# Mutating a nanobody against an archaeal nucleotide-binding protein

The target, a nucleotide-binding protein from a Thermoprotei archaeon: MIKVLLDTNILALMLQERIDIFEELSNLLEERFLPLVLLENVEETLRKINLGRPSERGLFRRVLHIVGEKVIIVNSGIEEGLKTDDKIILYALNEGCYVATNDKALRRRLRRLGLPVIFYREAKKSFLIE

The starting nanobody (VHH): EVQLVESGGGLVQPGGSLRLSCAASGRTSSIGAMAWFRQAPGQEREFVAGIYLGYGLELYADSVRGRFTNSRDNSKNTLYLQMNSLRAEDTAVYYCAALLKESGGYPNNKKDVDYWGQGTLVTVSS

Backbone model:
């Protein structure tokens, strides 16, 4: 079963675009998959709700609702002191995950490491794997 | 069996630089990651910097990011730590660490370390 590690920003983007990311991933992968999110990303999203810009709080609350309903939250066991992107990369390397993200810097790092990256191309209104 | 030997520690003034070396020997082909940890008196041993050898992924603790740099000499099985802009709080015994490929751990988790060196003392003092 394919593991897909989601960053919470791609979930936010899909809500803004009114796209069912789970249906899109199912079509793209043509296999059953396990949607995952790191606990660290949930904590980051909570900080955005509590300490971030008011205009984004409603969006990120909806992201957390989707996570609670449809995504498995994973405690990676990676000790504190690293950036969240480093923890994503470490977990994906050790567990053999596809990573779903639109963050360009994270995409470049994942590609350099040979990890499969799923991202949304707005101009084409579609997901791609690279 | 893997052996790790650190060198390069010493006394340096604040703002100075120092380069640590860790020579690995033994079954070095089984090493998947290497790291530097440090332990100040009365403190827990903490992660400083690390590298996944096969992938070249470099990791840094937030406290040293931008000041410390990993590098490795593949021909000598040696990991280096270039320490710049040293501060008094960098004073510690620095330990080299190795994780085996088969162990499946994380280089920043001290409990995942398979082999430790003996340590080298770095003192940052005026």
């Amino acid at each position: 079963m394919i593991k897909v590690l989601l960053d919470t920003n791609i979930l936010a983007l899909m809500l803004q675009e009114r796209i069912d990311i789970f249906e899109e991933l199912s079509n793209l992968l043509e296999e059953r998959f396990l949607p995952l999110v790191l606990l660290e990303n949930v904590e980051e999203t909570l900080r955005k709700i509590n300490l971030g810009r008011p205009s984004e709080r409603g969006l990120f609350r909806r992201v957390l609702h989707i996570v609670g309903e449809k995504v498995i939250i994973v405690n990676s066991g990676i000790e504190e002191g690293l950036k969240t992107d480093d923890k994503i990369i470490l977990y994906a390397l050790n567990e053999g995950c596809y990573v779903a993200t639109n963050d360009k810097a994270l995409r470049r790092r994942l590609r350099r490491l040979g990890l499969p990256v799923i991202f949304y191309r707005e101009a084409k209104k579609s997901f791609l794997i690279e | 069996e893997v052996q790790l030997v650190e060198s390069g520690g010493g006394l340096v003034q604040p703002g100075g630089s120092l380069r640590l070396s860790c020579a690995a020997s033994g079954r070095t082909s089984s090493i998947g990651a290497m790291a530097w940890f440090r332990q100040a008196p009365g403190q827990e041993r903490e992660f400083v910097a690390g590298i996944y050898l096969g992938y070249g992924l470099e990791l840094y603790a937030d406290s040293v990011r931008g000041r410390f740099t990993n590098s490795r000499d593949n021909s000598k099985n040696t990991l280096y730590l270039q320490m710049n802009s040293l501060r008094a709080e960098d004073t510690a015994v620095y330990y080299c660490a190795a994780l085996l490929k088969e162990s499946g751990g994380y280089p920043n988790n001290k409990k995942d370390v398979d082999y430790w060196g003996q340590g080298t003392l770095v003192t940052v003092s005026s």

The site combined a target loop, Ser76 to Lys83, with a helical surface bearing Ile89, Leu90, Leu93 and Leu113. The binder's CDR2 lay against those hydrophobic residues, while its CDR3 and framework reached the loop. Numbering is sequential along each chain, with no antibody scheme.

All structures and outcomes here were computed, and none was checked at the bench. Each mutant was compared with the baseline, meaning the best design up to that point. Mutations always refer to the binder.

## The CDR2 edge

Gly56Asp with Glu58Asp raised predicted affinity. Binder Glu58 had only grazed target Arg109, and neither new aspartate held a steady contact, although binder Asp62 gained a salt bridge to target Lys83. The benefit may have been indirect and could not be assigned to either mutation. Both entered the baseline.

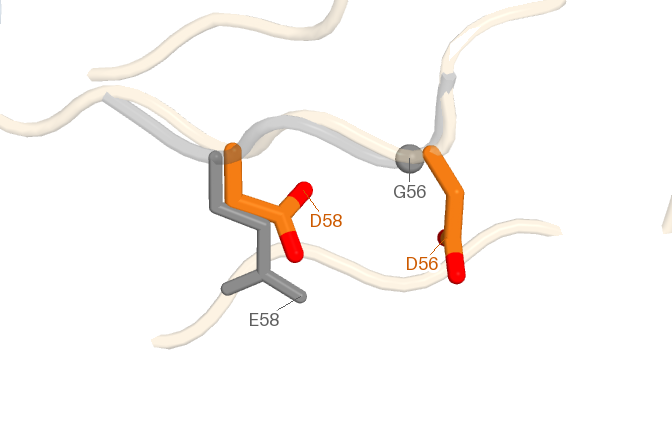
Gly56Asp and Glu58Asp, with old side chains gray and new ones orange; target residues, blue in close-ups, were too distant to draw. The close-ups each come from a single predicted structure, whose polar contacts are dashed; the text follows the consensus of the predictions, so the two can differ.

## CDR3 and the target loop

In silico, Asn109Glu lowered affinity sharply. The asparagine had rested against target Glu79 and hydrogen-bonded to the backbone of Gly77 and Glu79, whereas the mutant could not be placed reliably. A glutamate side chain cannot donate hydrogen bonds, and its charge may have repelled Glu79.

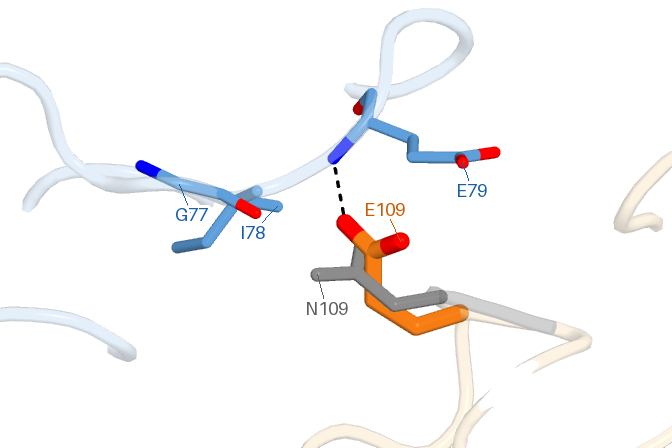
Asn109Glu beside target Gly77, Ile78 and Glu79.

With Asn108Lys and Lys110His, predicted binding fell far below the baseline. Binder Asn108 had hydrogen-bonded to the target's Glu79 backbone and touched Leu82, while binder Lys110 merely brushed Glu79. No dependable pose remained. Losing the short amide seemed the likelier cause, though the mutations were not separated.

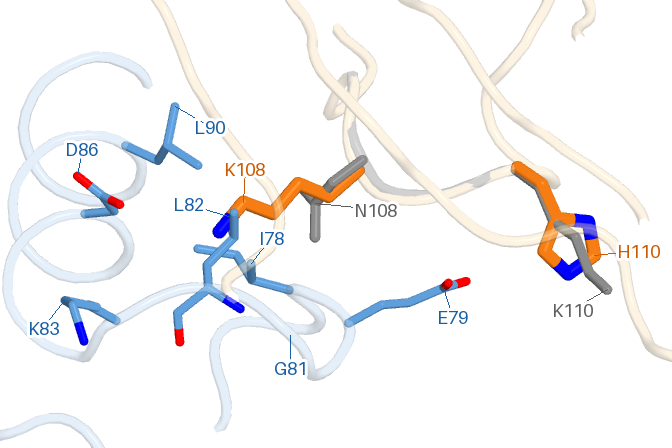
Asn108Lys and Lys110His laid onto the earlier pose, near target Glu79, Gly81 and Leu82.

For Tyr106Glu, the predicted change in binding was a large decrease. The ring had sat against target Ile78, Leu90 and Asn94, bridging loop and helix. The mutant's placement was uncertain, plausibly because a carboxylate is costly to bury among hydrophobic side chains.

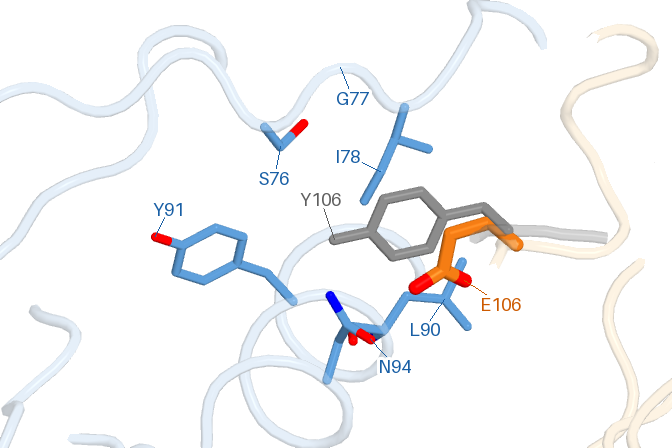
Tyr106Glu laid onto the earlier pose, among target Ile78, Leu90, Tyr91 and Asn94.

Leu59Thr with Asn108Arg sent predicted affinity steeply down. Binder Leu59 had leaned on target Asp86 and Leu90, and no convincing complex emerged for the mutant. Threonine offers less hydrophobic surface, and arginine was probably too long to reproduce the asparagine's bond to the target backbone. Either could have been responsible.

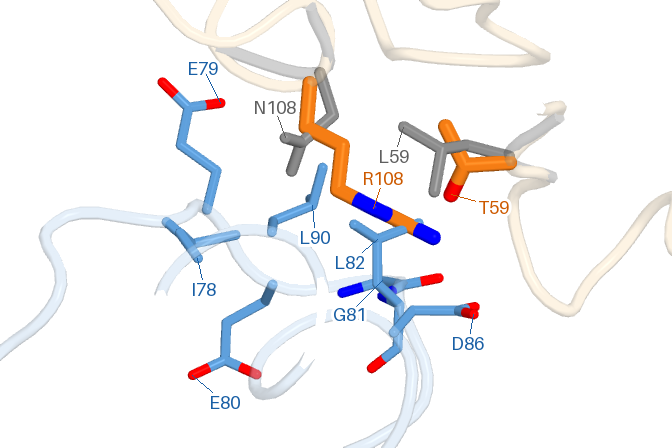
Leu59Thr and Asn108Arg laid onto the earlier pose, with target Glu79, Leu82, Asp86 and Leu90.

In the model, Leu59Met with Tyr106Phe greatly weakened affinity. Both positions had contacted target Leu90, and these conservative swaps left no trustworthy pose. The missing hydroxyl or the more flexible methionine might have mattered, but the contacts did not settle it.

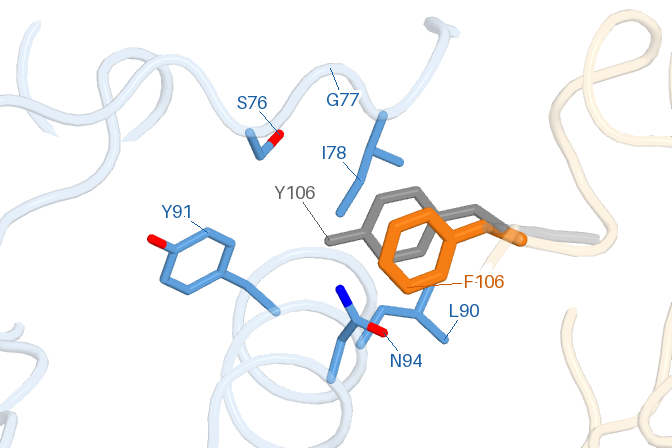
Tyr106Phe laid onto the earlier pose, near target Ile78, Leu90, Tyr91 and Asn94.

With Asn108Val, modelled binding deteriorated against the baseline. Valine kept the contact with target Leu82 but lost the hydrogen bond to the Glu79 backbone, and binder Tyr52 came away from target Leu93. This single mutation suggested that packing alone could not replace the amide.

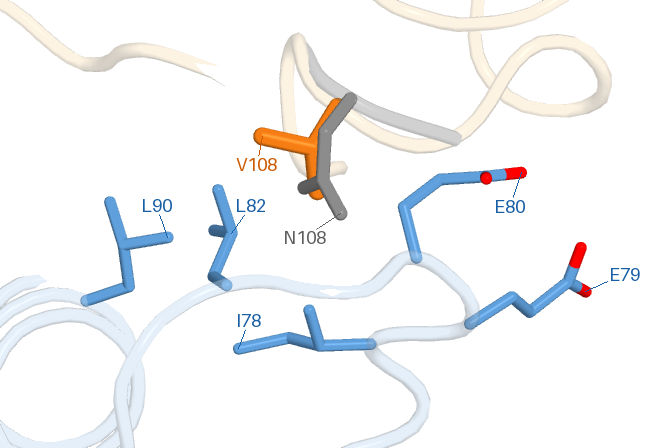
Asn108Val beside target Glu79 and Leu82.

The computed effect of Pro107Ile was an increase in binding. Neither residue touched the target steadily, and binder Tyr52 again lost target Leu93, so the contacts did not explain the gain. Removing proline's backbone constraint may have let its CDR3 neighbours settle better. Ile107 was carried forward.

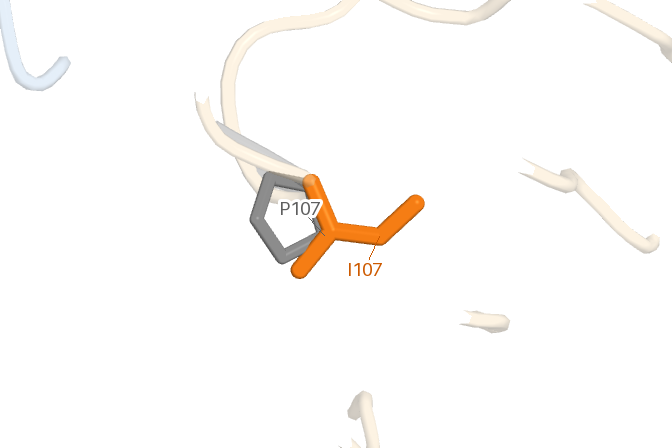
Pro107Ile, with no target residue near enough to draw.

## The tyrosines facing the target helices

Gly54Asn with Tyr55Leu left predicted affinity about level. Position 54 had no steady contact before or after. Binder Tyr55 had covered target Leu93 and Leu113, whereas leucine reached only Leu93. The pair was not adopted.

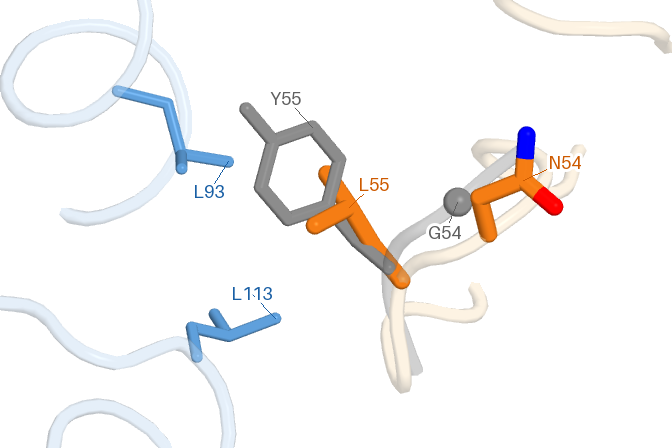
Gly54Asn and Tyr55Leu with target Leu93 and Leu113.

In silico, Tyr106Trp with Asn109Asp cut affinity severely. The baseline's Tyr106 lay against target Ile78, Leu90, Tyr91 and Asn94, but the mutant had no well-defined position. Tryptophan may have been too bulky, while aspartate removed a hydrogen-bond donor and added negative charge where target Glu79 had been close.

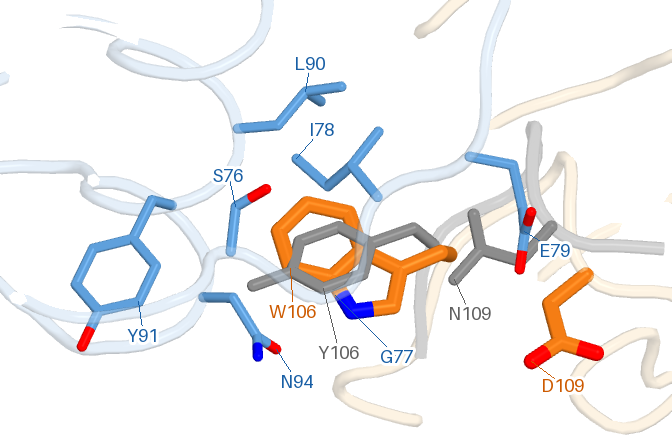
Tyr106Trp and Asn109Asp with target Gly77, Glu79, Leu90 and Tyr91.

With Tyr55Leu alone, predicted binding dropped far below the baseline. Leucine again reached just one of the two target leucines, this time Leu113, suggesting that the broad ring was better at spanning them. Since the same swap had been neutral alongside Gly54Asn, Asn54 apparently compensated, by a route the contacts did not reveal.

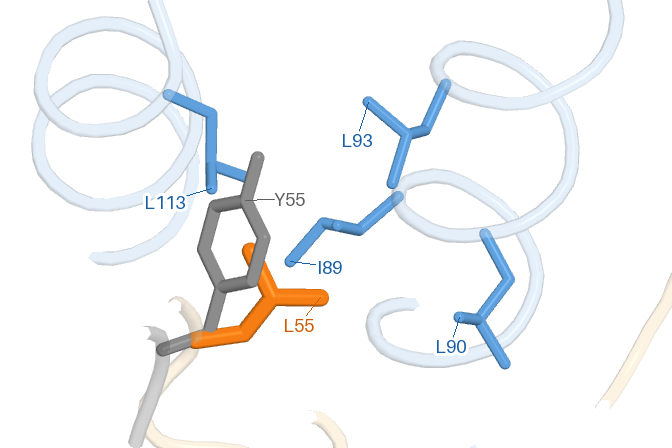
Tyr55Leu near target Leu93 and Leu113, with the old binder laid onto the new pose.

## Around target Asn94

For Gly54Asn with Val113Leu, the predicted change in binding was an increase. Neither binder position contacted the target steadily before or after, but binder Gly105 gained a backbone hydrogen bond to target Asn94. A subtle reshaping of the loops was plausible, though neither mutation was tried alone. Both joined the baseline.

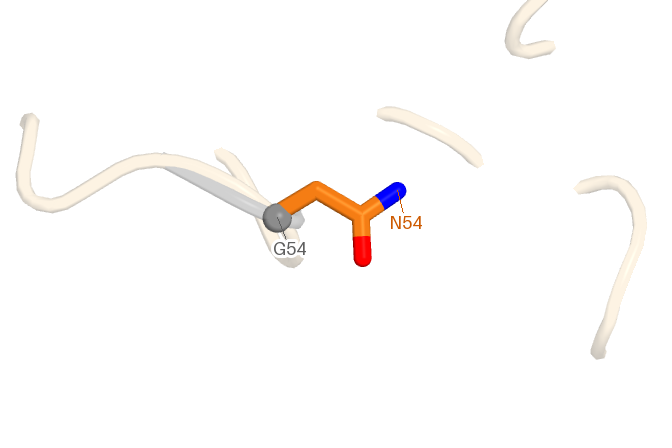
Gly54Asn, with no target residue close enough to show.

Gly105Ser brought predicted affinity down. The backbone hydrogen bond to target Asn94 disappeared, and a new bond from binder Tyr106 to that residue did not make up for it. Glycine may have allowed a backbone shape that serine disfavored.

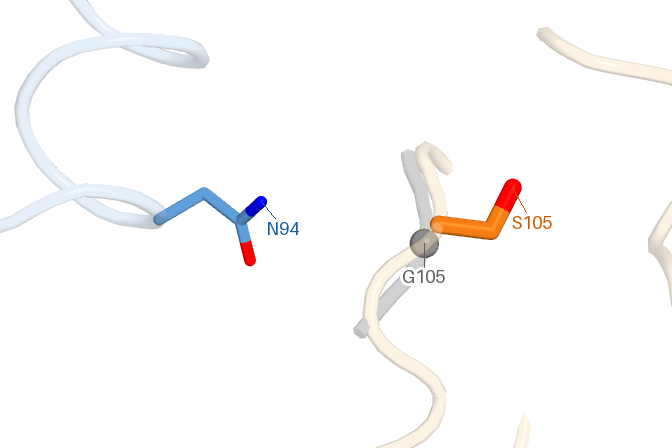
Gly105Ser beside target Asn94.

In the model, Gly104Glu with Tyr106Glu reduced affinity drastically. Binder Gly104 had only skimmed target Asn94, whereas Tyr106 had been nestled between loop and helix. No reliable pose was found, as with Tyr106Glu alone, so little could be learned about position 104.

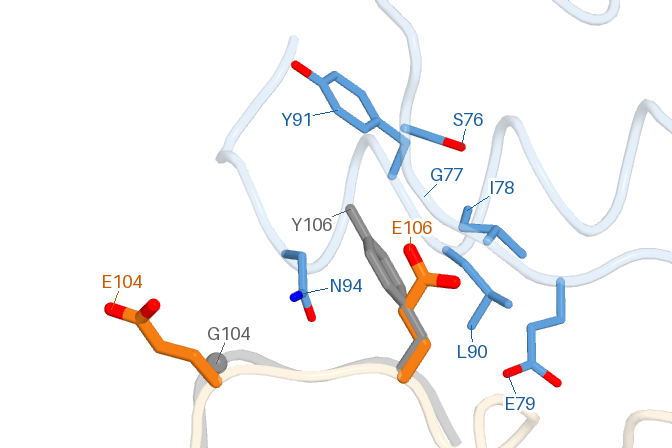
Gly104Glu and Tyr106Glu laid onto the earlier pose, near target Ile78, Leu90 and Asn94.

With Asp56Val and Tyr106Leu, computed binding was far poorer than the baseline's. By this stage binder Asp56 formed a salt bridge with target Arg112, which valine could not make. Leucine kept position 106 hydrophobic but lacked the flat ring and its hydroxyl. Either loss could explain why the mutant found no clear placement.

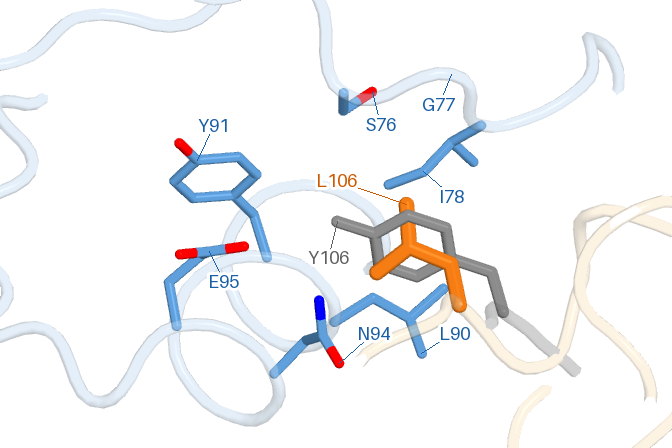
Tyr106Leu among target Ile78, Leu90, Tyr91 and Asn94.

## Binder Leu59 and the CDR3 asparagines

The predicted result of Leu59Phe with Asn109Ser was a large decrease in binding. Phenylalanine kept target Asp86 and Leu90 and added Ile89, while binder Leu57 lost that same Ile89 and binder Tyr52 regained target Leu93. Serine hardly reached target Glu79 and made neither hydrogen bond to the loop backbone. Those lost bonds were a likely cause, though crowding by phenylalanine could have contributed.

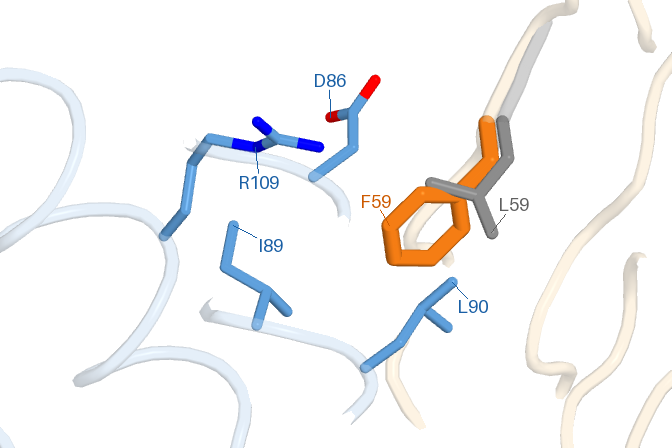
Leu59Phe with target Asp86, Ile89, Leu90 and Arg109.

Gly104Tyr with Asn109Thr lowered predicted affinity. The new tyrosine lay against target Asn94 and Glu95 and hydrogen-bonded to Glu95. Threonine still touched target Glu79 but lost the bonds to the loop backbone, and binder Gly105 lost its bond to target Asn94. The added contacts apparently did not repay those losses.

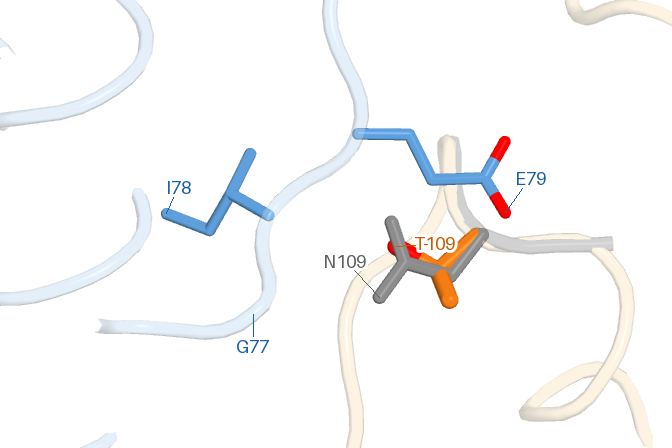
Asn109Thr beside target Gly77, Ile78 and Glu79.

In silico, Leu59Phe with Asn108Gly weakened affinity greatly. Glycine removed the side chain that had engaged target Glu79 and Leu82, and phenylalanine added bulk at the position facing target Asp86 and Leu90. The resulting complex was too uncertain to show which mattered more.

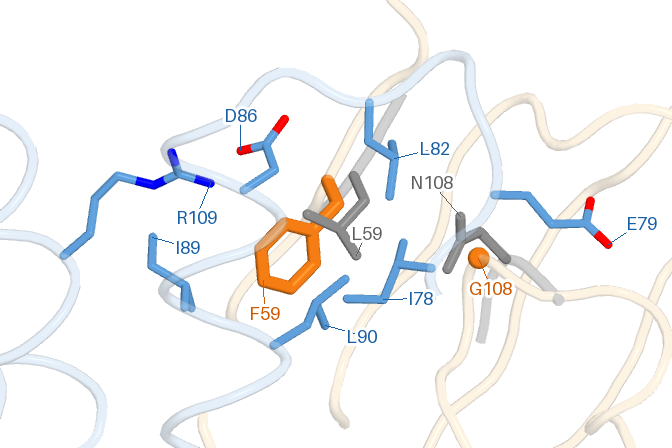
Leu59Phe and Asn108Gly with target Glu79, Leu82, Asp86 and Leu90.

## The whole interface

The best design carried Gly54Asn, Gly56Asp, Glu58Asp, Pro107Ile and Val113Leu. It was predicted to bind far better than the start, with a confidently modelled interface.

Its sequence: EVQLVESGGGLVQPGGSLRLSCAASGRTSSIGAMAWFRQAPGQEREFVAGIYLNYDLDLYADSVRGRFTNSRDNSKNTLYLQMNSLRAEDTAVYYCAALLKESGGYINNKKDLDYWGQGTLVTVSS

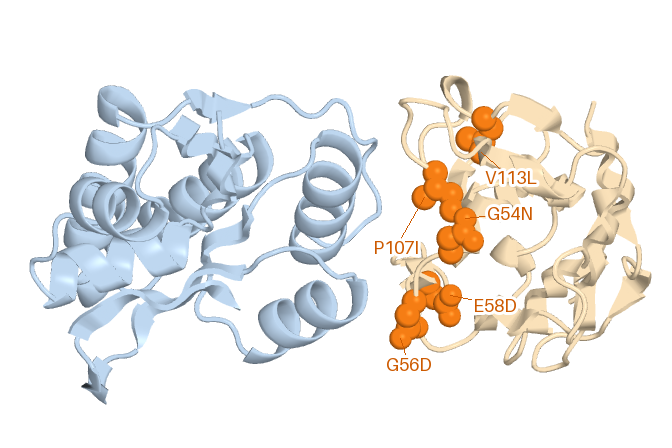
The final complex, with the target pale blue, the binder pale orange and side chains that differ from the start as orange spheres.

The predictions favored keeping the binder's Tyr106 between the target's loop and helix, with Asn108 and Asn109 offering short, neutral amides to the loop backbone and Gly105 bonding to target Asn94. In CDR2, they favored a broad aromatic side chain at position 55 across target Leu93 and Leu113. Binder Tyr52, Leu57 and Leu59 completed the hydrophobic cover, although the first two were never mutated and Leu59 never alone. Framework residues Phe47, Asp62 and Arg65, also unvaried, met target Leu82, Gly81 and Asp86 respectively.

The predictions disfavored every mutant that replaced binder Tyr106, Asn108 or Asn109, and all those placing a charge there fared very poorly. The predicted gains came from positions with little or no initial contact, of which only Asp56 ended with a steady partner, target Arg112. For this target, the models favored adjusting the surrounding loop residues while preserving the aromatic packing and the hydrogen bonds to the target's backbone.